# Fitting an antibody to a surface of grease and charge

An antibody approaching this site faces mixed chemistry. Hydrophobic side chains lie among acidic residues and loops, and covering the greasy parts risks stripping water from polar groups that then need new partners.

The target is an SseB family protein from Nocardioides, possibly a single domain of it: MIRDNAVLRSEIQLVHAGVADGESLVESLRRSELLVPSAADGAPLTTELDGVLWVLAFTSEQALAVYADARGAVTRSTYFLTLPGSLLQDVALPALGRPGGIAVDLGSAFPMLFPAAEPVVEAVA

The starting binder is an antibody Fv: VH: EVQLVESGGGLVQPGGSLRLSCAASGFTFNIYSMHWVRQAPGKGLEWVASIATGSGSTYYADSVKGRFTISADTSKNTAYLQMNSLRAEDTAVYYCARVLIGYLYYFDYWGQGTLVTVSS VL: DIQMTQSPSSLSASVGDRVTITCRASQSISSYLAWYQQKPGKAPKLLIYSASRLQSGVPSRFSGSRSGTDFTLTISSLQPEDFATYYCQQYRSLPYTFGQGTKVEIK

Predicted complex (target, then binder):
């Protein structure tokens, strides 16, 4: 089944080319149906990089396979759920209880990291 | 502890060449893009070049296109700036800085810089 | 190219003063603006990103705001370690460009 992530992938490539539109990118992430490698109980798999837990998400089975191959897991089926990015941002990240983010297509040529928002410092008028 | 250590600066005559290095440690190098930003003595900051360490894509300021080449060696966690056909206006402290491969392109960590002086 | 016009170019202030520095973009940059602090002989240090978000480890006396293409860095109560030069930077599009800087000096 072909996933409808083409808009997200195109926007990620534009960001890599130095054309920033982070608001559109985050909105596209939230609407995208991402492949999320998961444990048997449905918990999203994470990887820790530099003290941050990154929830793994992929725009295609091909992108997931690239990541799994780099980890030496290519000979087994990878269990995954198809989840909207909004669920990851609004439910999965808060549930980590520590600094987190979403890593999209990690290990590919065009990865994109979406850190959880830091607490907003109020603007002084 | 994040570290970025620039080296390779020095005195060079106009038309000469230098190669700068930026040795990185204390972080996952391949989830960052690496950048060079320079500051002429008593002047402000000017972005010079960047490289996405994963894809190898490179970008240059117009003032250095065709003369400078940015590269990276991920096995050594090091970025480089090859500077050819140097001019007096290239005199500056050259900083390397990193940007997380994300949608926010600010420089969250800077090295201490290396001075390049182009003078007869 | 997007021009960043920063004002004032310098100011003198005392410890405890409220300090405000402004930066204007020549076109819309949304909230893709960062503020940096640079002390003499040192590299710049990130203070604020996304116009108003405080970088980890930066004291809460620093804040940023946006009104259209006008951006403001505020130091609510100036401390001795805050005497430095401050730069804004747009990161909406290449080439990334900086304001000319604002030097904050002891009165």
């Amino acid at each position: 089944m072909i996933r409808d992530n083409a808009v997200l992938r195109s926007e990620i490539q534009l960001v890599h080319a130095g054309v920033a539109d982070g608001e559109s990118l985050v909105e596209s992430l939230r609407r995208s149906e991402l492949l999320v490698p998961s444990a048997a109980d449905g918990a999203p798999l994470t990887t820790e990089l530099d003290g941050v837990l990154w929830v793994l998400a992929f725009t295609s089975e091909q992108a997931l396979a690239v990541y799994a191959d780099a980890r030496g897991a290519v000979t087994r089926s990878t269990y995954f759920l198809t989840l909207p990015g909004s669920l990851l941002q609004d439910v999965a990240l808060p549930a980590l209880g520590r600094p987190g983010g979403i890593a999209v297509d990690l290990g590919s040529a065009f990865p994109m990291l979406f850190p959880a928002a830091e607490p907003v410092v109020e603007a002084v008028a | 502890e994040v570290q970025l250590v620039e080296s390779g600066g020095g005195l060079v005559q106009p038309g000469g060449s230098l190669r700068l290095s930026c040795a990185a440690s204390g972080f996952t190098f391949n989830i960052y893009s690496m950048h060079w930003v320079r500051q002429a003595p008593g002047k402000g900051l000017e972005w010079v070049a960047s490289i996405a360490t994963g894809s190898g894509s490179t970008y240059y300021a117009d003032s250095v296109k065709g003369r400078f080449t940015i590269s990276a060696d991920t096995s050594k966690n090091t970025a480089y700036l090859q500077m050819n056909s140097l001019r007096a206006e290239d005199t500056a402290v050259y900083y390397c800085a990193r940007v997380l491969i994300g949608y926010l392109y600010y420089f969250d960590y800077w090295g201490q810089g290396t001075l390049v002086t182009v003078s007869s | 190219d997007i021009q960043m016009t920063q004002s004032p170019s310098s100011l003198s202030a005392s410890v405890g003063d409220r300090v405000t520095i402004t930066c204007r973009a020549s076109q819309s940059i949304s909230s893709y603006l960062a503020w940096y602090q640079q002390k003499p002989g040192k590299a710049p240090k990130l203070l604020i990103y996304s116009a108003s978000r405080l970088q980890s480890g930066v004291p809460s006396r620093f804040s940023g705001s946006r009104s259209g293409t006008d951006f403001t860095l505020t130091i609510s109560s100036l401390q001795p370690e805050d005497f430095a030069t401050y730069y804004c930077q747009q990161y909406r599009s290449l080439p990334y460009t900086f304001g000319q800087g604002t030097k904050v000096e002891i009165k």

Residues are numbered sequentially along each chain, without an antibody numbering scheme. All structures and outcomes here are computed predictions and may not match real binding. Each mutant is compared with the parent sequence, meaning the best design so far.

## 1. Heavy-chain position 57

Changing heavy-chain serine 57 to leucine seems favorable to predicted binding. This CDR-H2 serine has no steady contact, whereas leucine reaches the target's Phe110, and heavy-chain Tyr59 newly leans against target His16. Covering an aromatic ring with a hydrophobic side chain plausibly explains the gain. Leu57 joins the parent sequence.

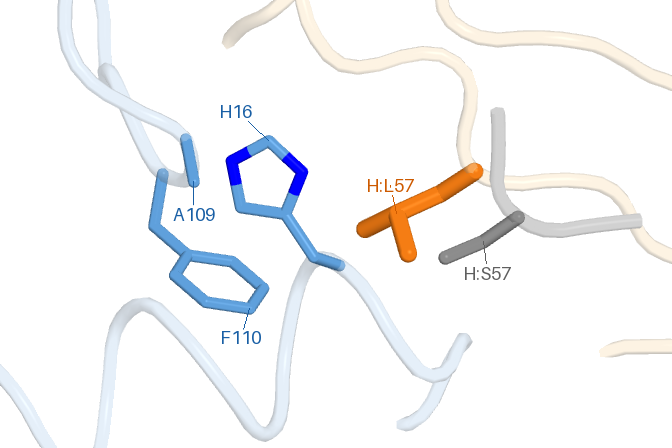
Heavy-chain serine 57 to leucine beside target His16, Ala109 and Phe110, with the old side chain gray, the new one orange and the target blue. Only one of the repeated predictions is pictured each time, with dashes for its possible hydrogen bonds; some don't hold up in repeat predictions, and the text doesn't count them.

## 2. Heavy-chain 102 and light-chain 93

Next come heavy-chain glycine 102 to lysine and light-chain serine 93 to alanine. Predicted call: sharply reduced binding. In CDR-H3, glycine grazes target Val15, Met112 and Leu113, while lysine lies against Pro115. Light-chain position 93 only brushes target Gly18 either way. A long, charged side chain may suit this hydrophobic spot poorly, though the substitutions are not separated. Neither is kept.

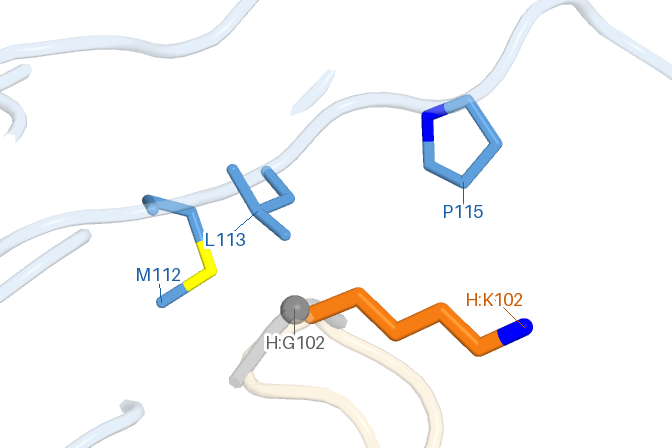
Heavy-chain glycine 102 to lysine near target Met112, Leu113 and Pro115.

## 3. Heavy-chain position 105

With heavy-chain tyrosine 105 changed to glutamine, modelled binding is much stronger than in the parent sequence. Both residues touch target Val15, so the difference shows up nearby: heavy-chain Tyr103 gains a backbone hydrogen bond with target Leu113 and a contact with Pro115. The slimmer, more flexible glutamine may let CDR-H3 settle against the target's strand. Gln105 is carried forward.

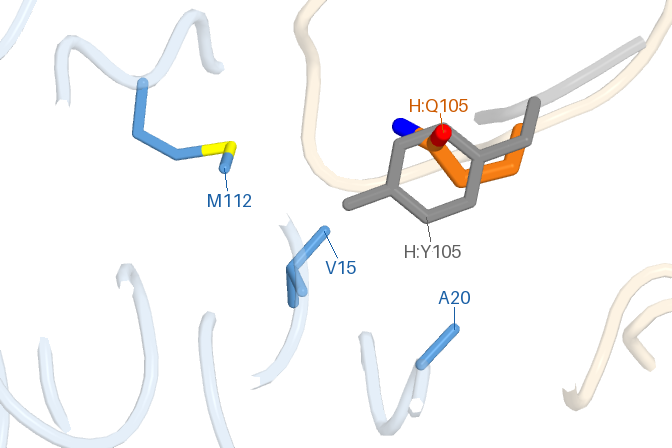
Heavy-chain tyrosine 105 to glutamine with target Val15, Ala20 and Met112.

## 4. Heavy-chain 31 and 58, light-chain 94

Heavy-chain isoleucine 31 to valine, heavy-chain threonine 58 to alanine and light-chain leucine 94 to histidine are together predicted to be highly detrimental. Val31 still meets target Leu49 and Leu113, and position 58 has no steady contact before or after. His94 stays against target Gly18 but loses leucine's backbone hydrogen bond to it.

The bonds from heavy-chain Tyr103 to target Leu113 and light-chain Tyr32 to target Glu23 also disappear. These losses may outweigh the new packing elsewhere, but no single substitution can be blamed. All are dropped.

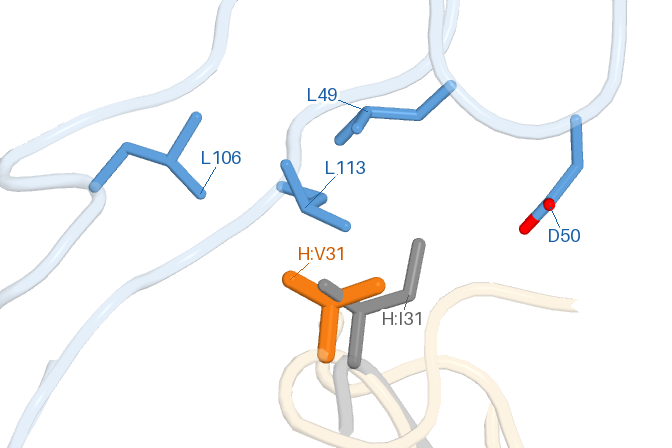
Heavy-chain isoleucine 31 to valine among target Leu49, Asp50, Leu106 and Leu113.

## 5. Light-chain position 92

The computed binding call for light-chain arginine 92 to tyrosine is a loss. This CDR-L3 arginine hydrogen-bonds to the backbone of target Ala20 and forms a salt bridge with Asp21. Tyrosine merely skims Ala20 and has no positive charge to offer the aspartate, which probably accounts for the decline. Arg92 stays.

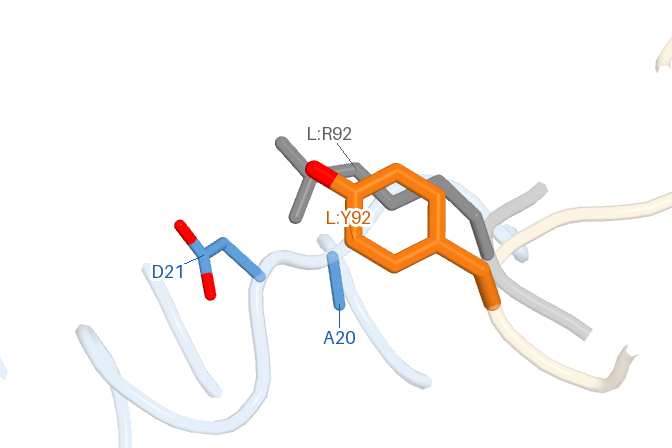
Light-chain arginine 92 to tyrosine next to target Ala20 and Asp21.

## 6. Heavy-chain 32 and 103

Heavy-chain tyrosine 32 to histidine with heavy-chain tyrosine 103 to glycine appears very unfavorable to predicted binding. In the parent, Tyr32 in CDR-H1 hardly reaches target Asp50, but Tyr103 covers Gly22, Leu25, Val26, Phe114 and Pro115. The mutant cannot be placed reliably on the target, so its contacts are unknown. Emptying that hydrophobic patch is a reasonable suspect, although His32 may contribute. The parent is retained.

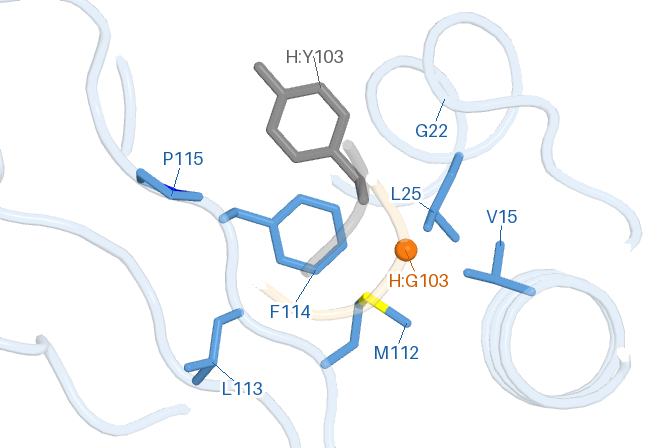
Heavy-chain tyrosine 103 to glycine, laid onto the earlier design's pose, near target Gly22, Leu25, Phe114 and Pro115.

## 7. Heavy-chain 102 and 103

Here heavy-chain glycine 102 goes to serine and heavy-chain tyrosine 103 to proline. The prediction: enhanced binding. Serine, like glycine, touches the target only lightly. Proline keeps the contacts with target Gly22, Leu25, Val26 and Phe114 and adds Met112, while giving up Pro115 and the backbone bond to Leu113. In CDR-H2, heavy-chain Ser55 gains a backbone bond with target Ala109 and contact with Phe110.

Proline may stiffen CDR-H3 while still covering the patch, but the credit belongs to the pair. Both enter the parent sequence.

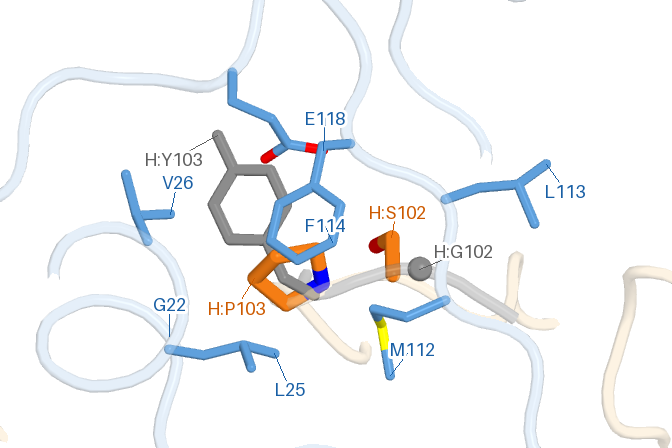
Heavy-chain tyrosine 103 to proline and glycine 102 to serine with target Gly22, Leu25, Val26, Met112 and Phe114.

## 8. Heavy-chain position 101

In the heavy-chain isoleucine 101 to methionine mutant, predicted binding is about as strong as in the parent. Both residues rest against target His16 and make a backbone hydrogen bond with Leu113. Methionine also reaches Val15, to no clear benefit. Either hydrophobic side chain seems to serve, and Ile101 remains.

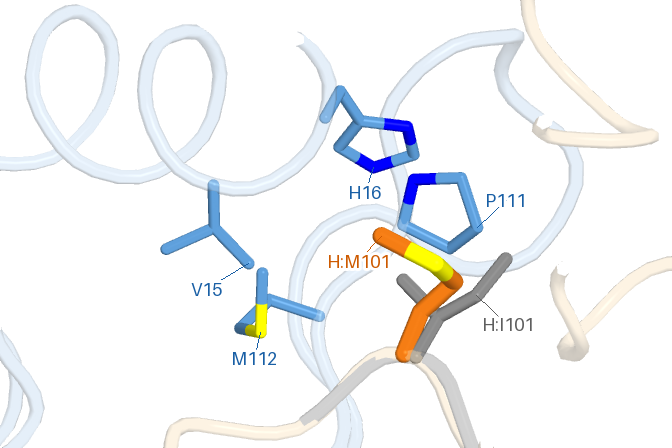
Heavy-chain isoleucine 101 to methionine near target Val15, His16, Pro111 and Met112.

## 9. Heavy-chain 28 and 103

Heavy-chain threonine 28 to tyrosine plus heavy-chain proline 103 to phenylalanine is expected to be detrimental to binding. Tyr28 gains contact with target Leu49 and keeps the backbone bond to Asp50, but loses threonine's side-chain hydrogen bond to it. Phe103 retains target Gly22, Val26 and Phe114 while losing Leu25 and Met112. Either loss could matter, and neither substitution is kept.

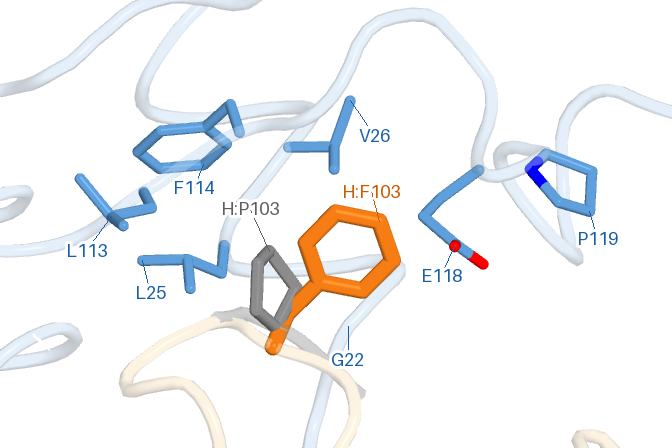
Heavy-chain proline 103 to phenylalanine beside target Gly22, Leu25, Val26 and Phe114.

## 10. Heavy-chain position 107

For heavy-chain phenylalanine 107 to isoleucine, the predicted call is essentially no change. Neither side chain at this CDR-H3 position holds a steady contact with the target, which fits the result. The parent stands.

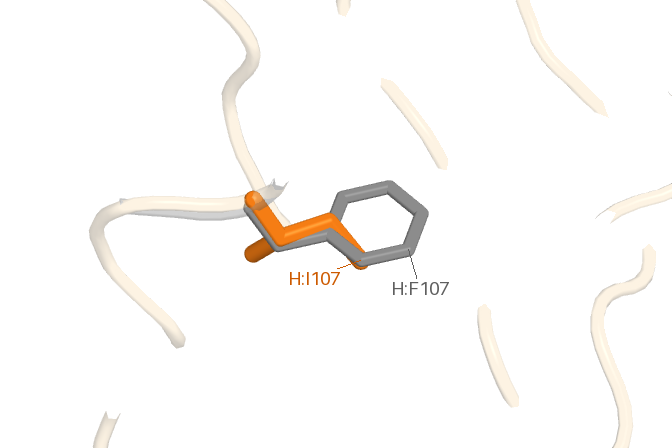
Heavy-chain phenylalanine 107 to isoleucine, with no target residue close enough to draw.

## 11. Light-chain position 31

Light-chain serine 31 to glycine seems inconsequential for modelled binding. The CDR-L1 serine has no lasting contact, and glycine just grazes target Val121. Light-chain Tyr32 picks up contact with target Asp21, apparently to little effect. Ser31 stays.

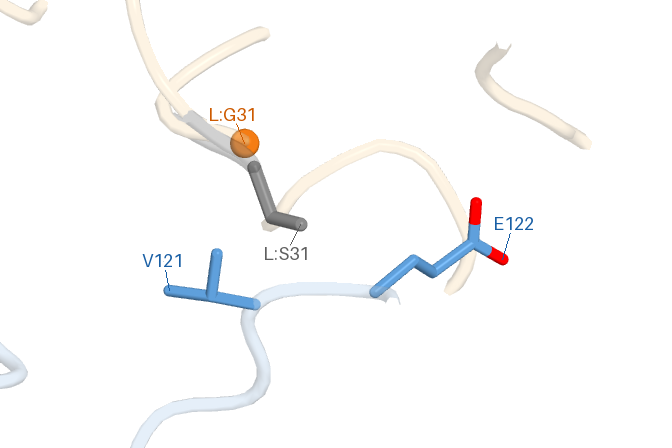
Light-chain serine 31 to glycine near target Val121 and Glu122.

## 12. Heavy-chain position 55

This mutant takes heavy-chain serine 55 to threonine. Predicted effect on binding: little or none. Threonine sits against target Ala109, but serine's backbone bond to that residue is gone, and heavy-chain positions 55 and 57 both lose contact with Phe110. The contacts do not explain why this costs so little. Ser55 is retained.

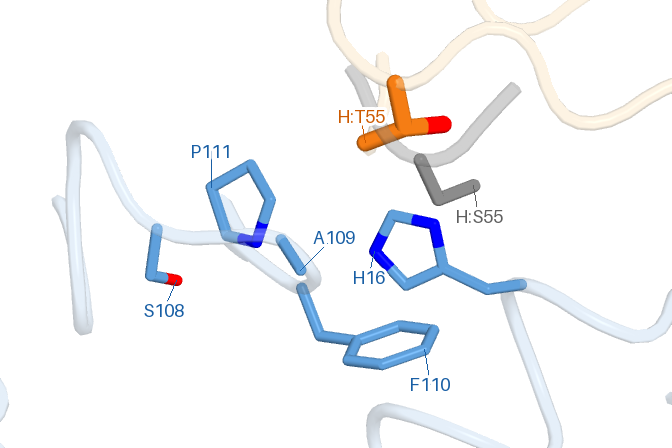
Heavy-chain serine 55 to threonine with target His16, Ala109 and Phe110.

## 13. Heavy-chain 101 and 107, light-chain 49

With heavy-chain isoleucine 101 to methionine, heavy-chain phenylalanine 107 to isoleucine and light-chain tyrosine 49 to lysine combined, computed binding is stronger than in the parent. Met101 keeps the target His16 and Leu113 contacts and adds Met112, while position 107 still has no steady contact. In the framework, Lys49 forms a salt bridge with target Glu118, where tyrosine had no regular partner. Heavy-chain Tyr106 now hydrogen-bonds to the same glutamate, and heavy-chain Leu104 meets target Val120.

Both heavy-chain substitutions are neutral alone, which points to the lysine. It is never tested by itself, however, so they may cooperate. All three are carried forward.

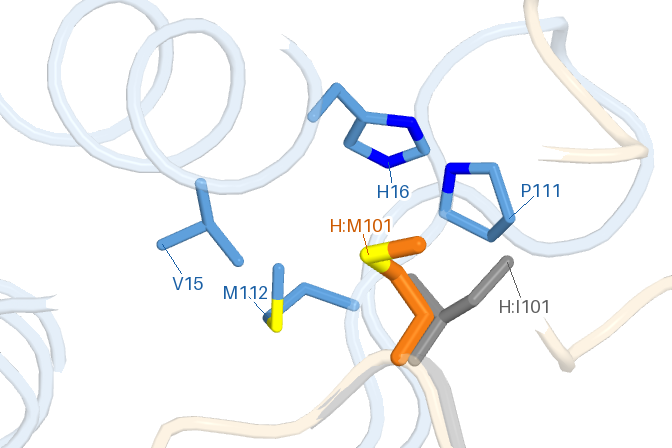
Heavy-chain isoleucine 101 to methionine among target Val15, His16, Pro111 and Met112.

## 14. Light-chain position 32

Light-chain tyrosine 32 to phenylalanine is predicted to be about neutral for binding. Tyrosine touches target Asp21 and hydrogen-bonds to the backbone of Gly22 and Glu23. Phenylalanine, lacking the hydroxyl, loses these and lies against Val120 instead. That contact and new CDR-H2 packing around target His16 and Ala17 may compensate. Tyr32 stays.

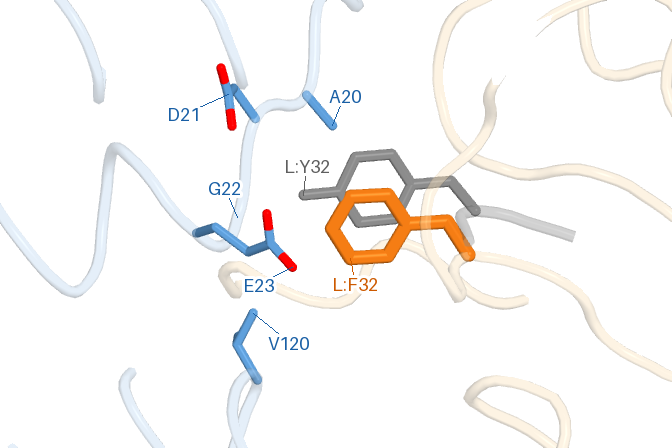
Light-chain tyrosine 32 to phenylalanine near target Asp21, Gly22, Glu23 and Val120.

## What this target wants

The best design is mutant 13: VH: EVQLVESGGGLVQPGGSLRLSCAASGFTFNIYSMHWVRQAPGKGLEWVASIATGSGLTYYADSVKGRFTISADTSKNTAYLQMNSLRAEDTAVYYCARVLMSPLQYIDYWGQGTLVTVSS VL: DIQMTQSPSSLSASVGDRVTITCRASQSISSYLAWYQQKPGKAPKLLIKSASRLQSGVPSRFSGSRSGTDFTLTISSLQPEDFATYYCQQYRSLPYTFGQGTKVEIK

It carries heavy-chain Leu57, Met101, Ser102, Pro103, Gln105 and Ile107, plus light-chain Lys49. Its interface is modelled with confidence, and it is predicted to bind far better than the starting antibody.

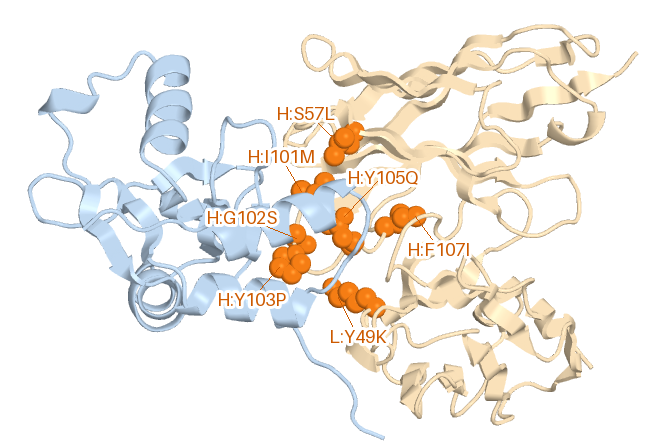
The final complex, with the target pale blue, the binder pale orange and side chains that differ from the start as orange spheres.

The predictions favor a snug CDR-H3 at the center. Heavy-chain 101 takes isoleucine or methionine, with its backbone bonded to target Leu113. Heavy-chain 103 needs to cover target Leu25, Val26 and Phe114, and does best as proline paired with a small serine at 102. Glutamine is strongly preferred to tyrosine at heavy-chain 105, and leucine to serine at heavy-chain 57.

Around that center, the models favor partners for acids and exposed backbone. Light-chain Lys49 and Arg66 pair with target Glu118 and Glu122, and heavy-chain Thr28 bonds to target Asp50. Light-chain Arg92 and Leu94 hold the target backbone at Ala20 and Gly18.

The predictions argue against tyrosine at light-chain 92. They also caution against lysine at heavy-chain 102, glycine or phenylalanine at heavy-chain 103, tyrosine at heavy-chain 28 and histidine at light-chain 94, though each of these is seen only alongside other substitutions.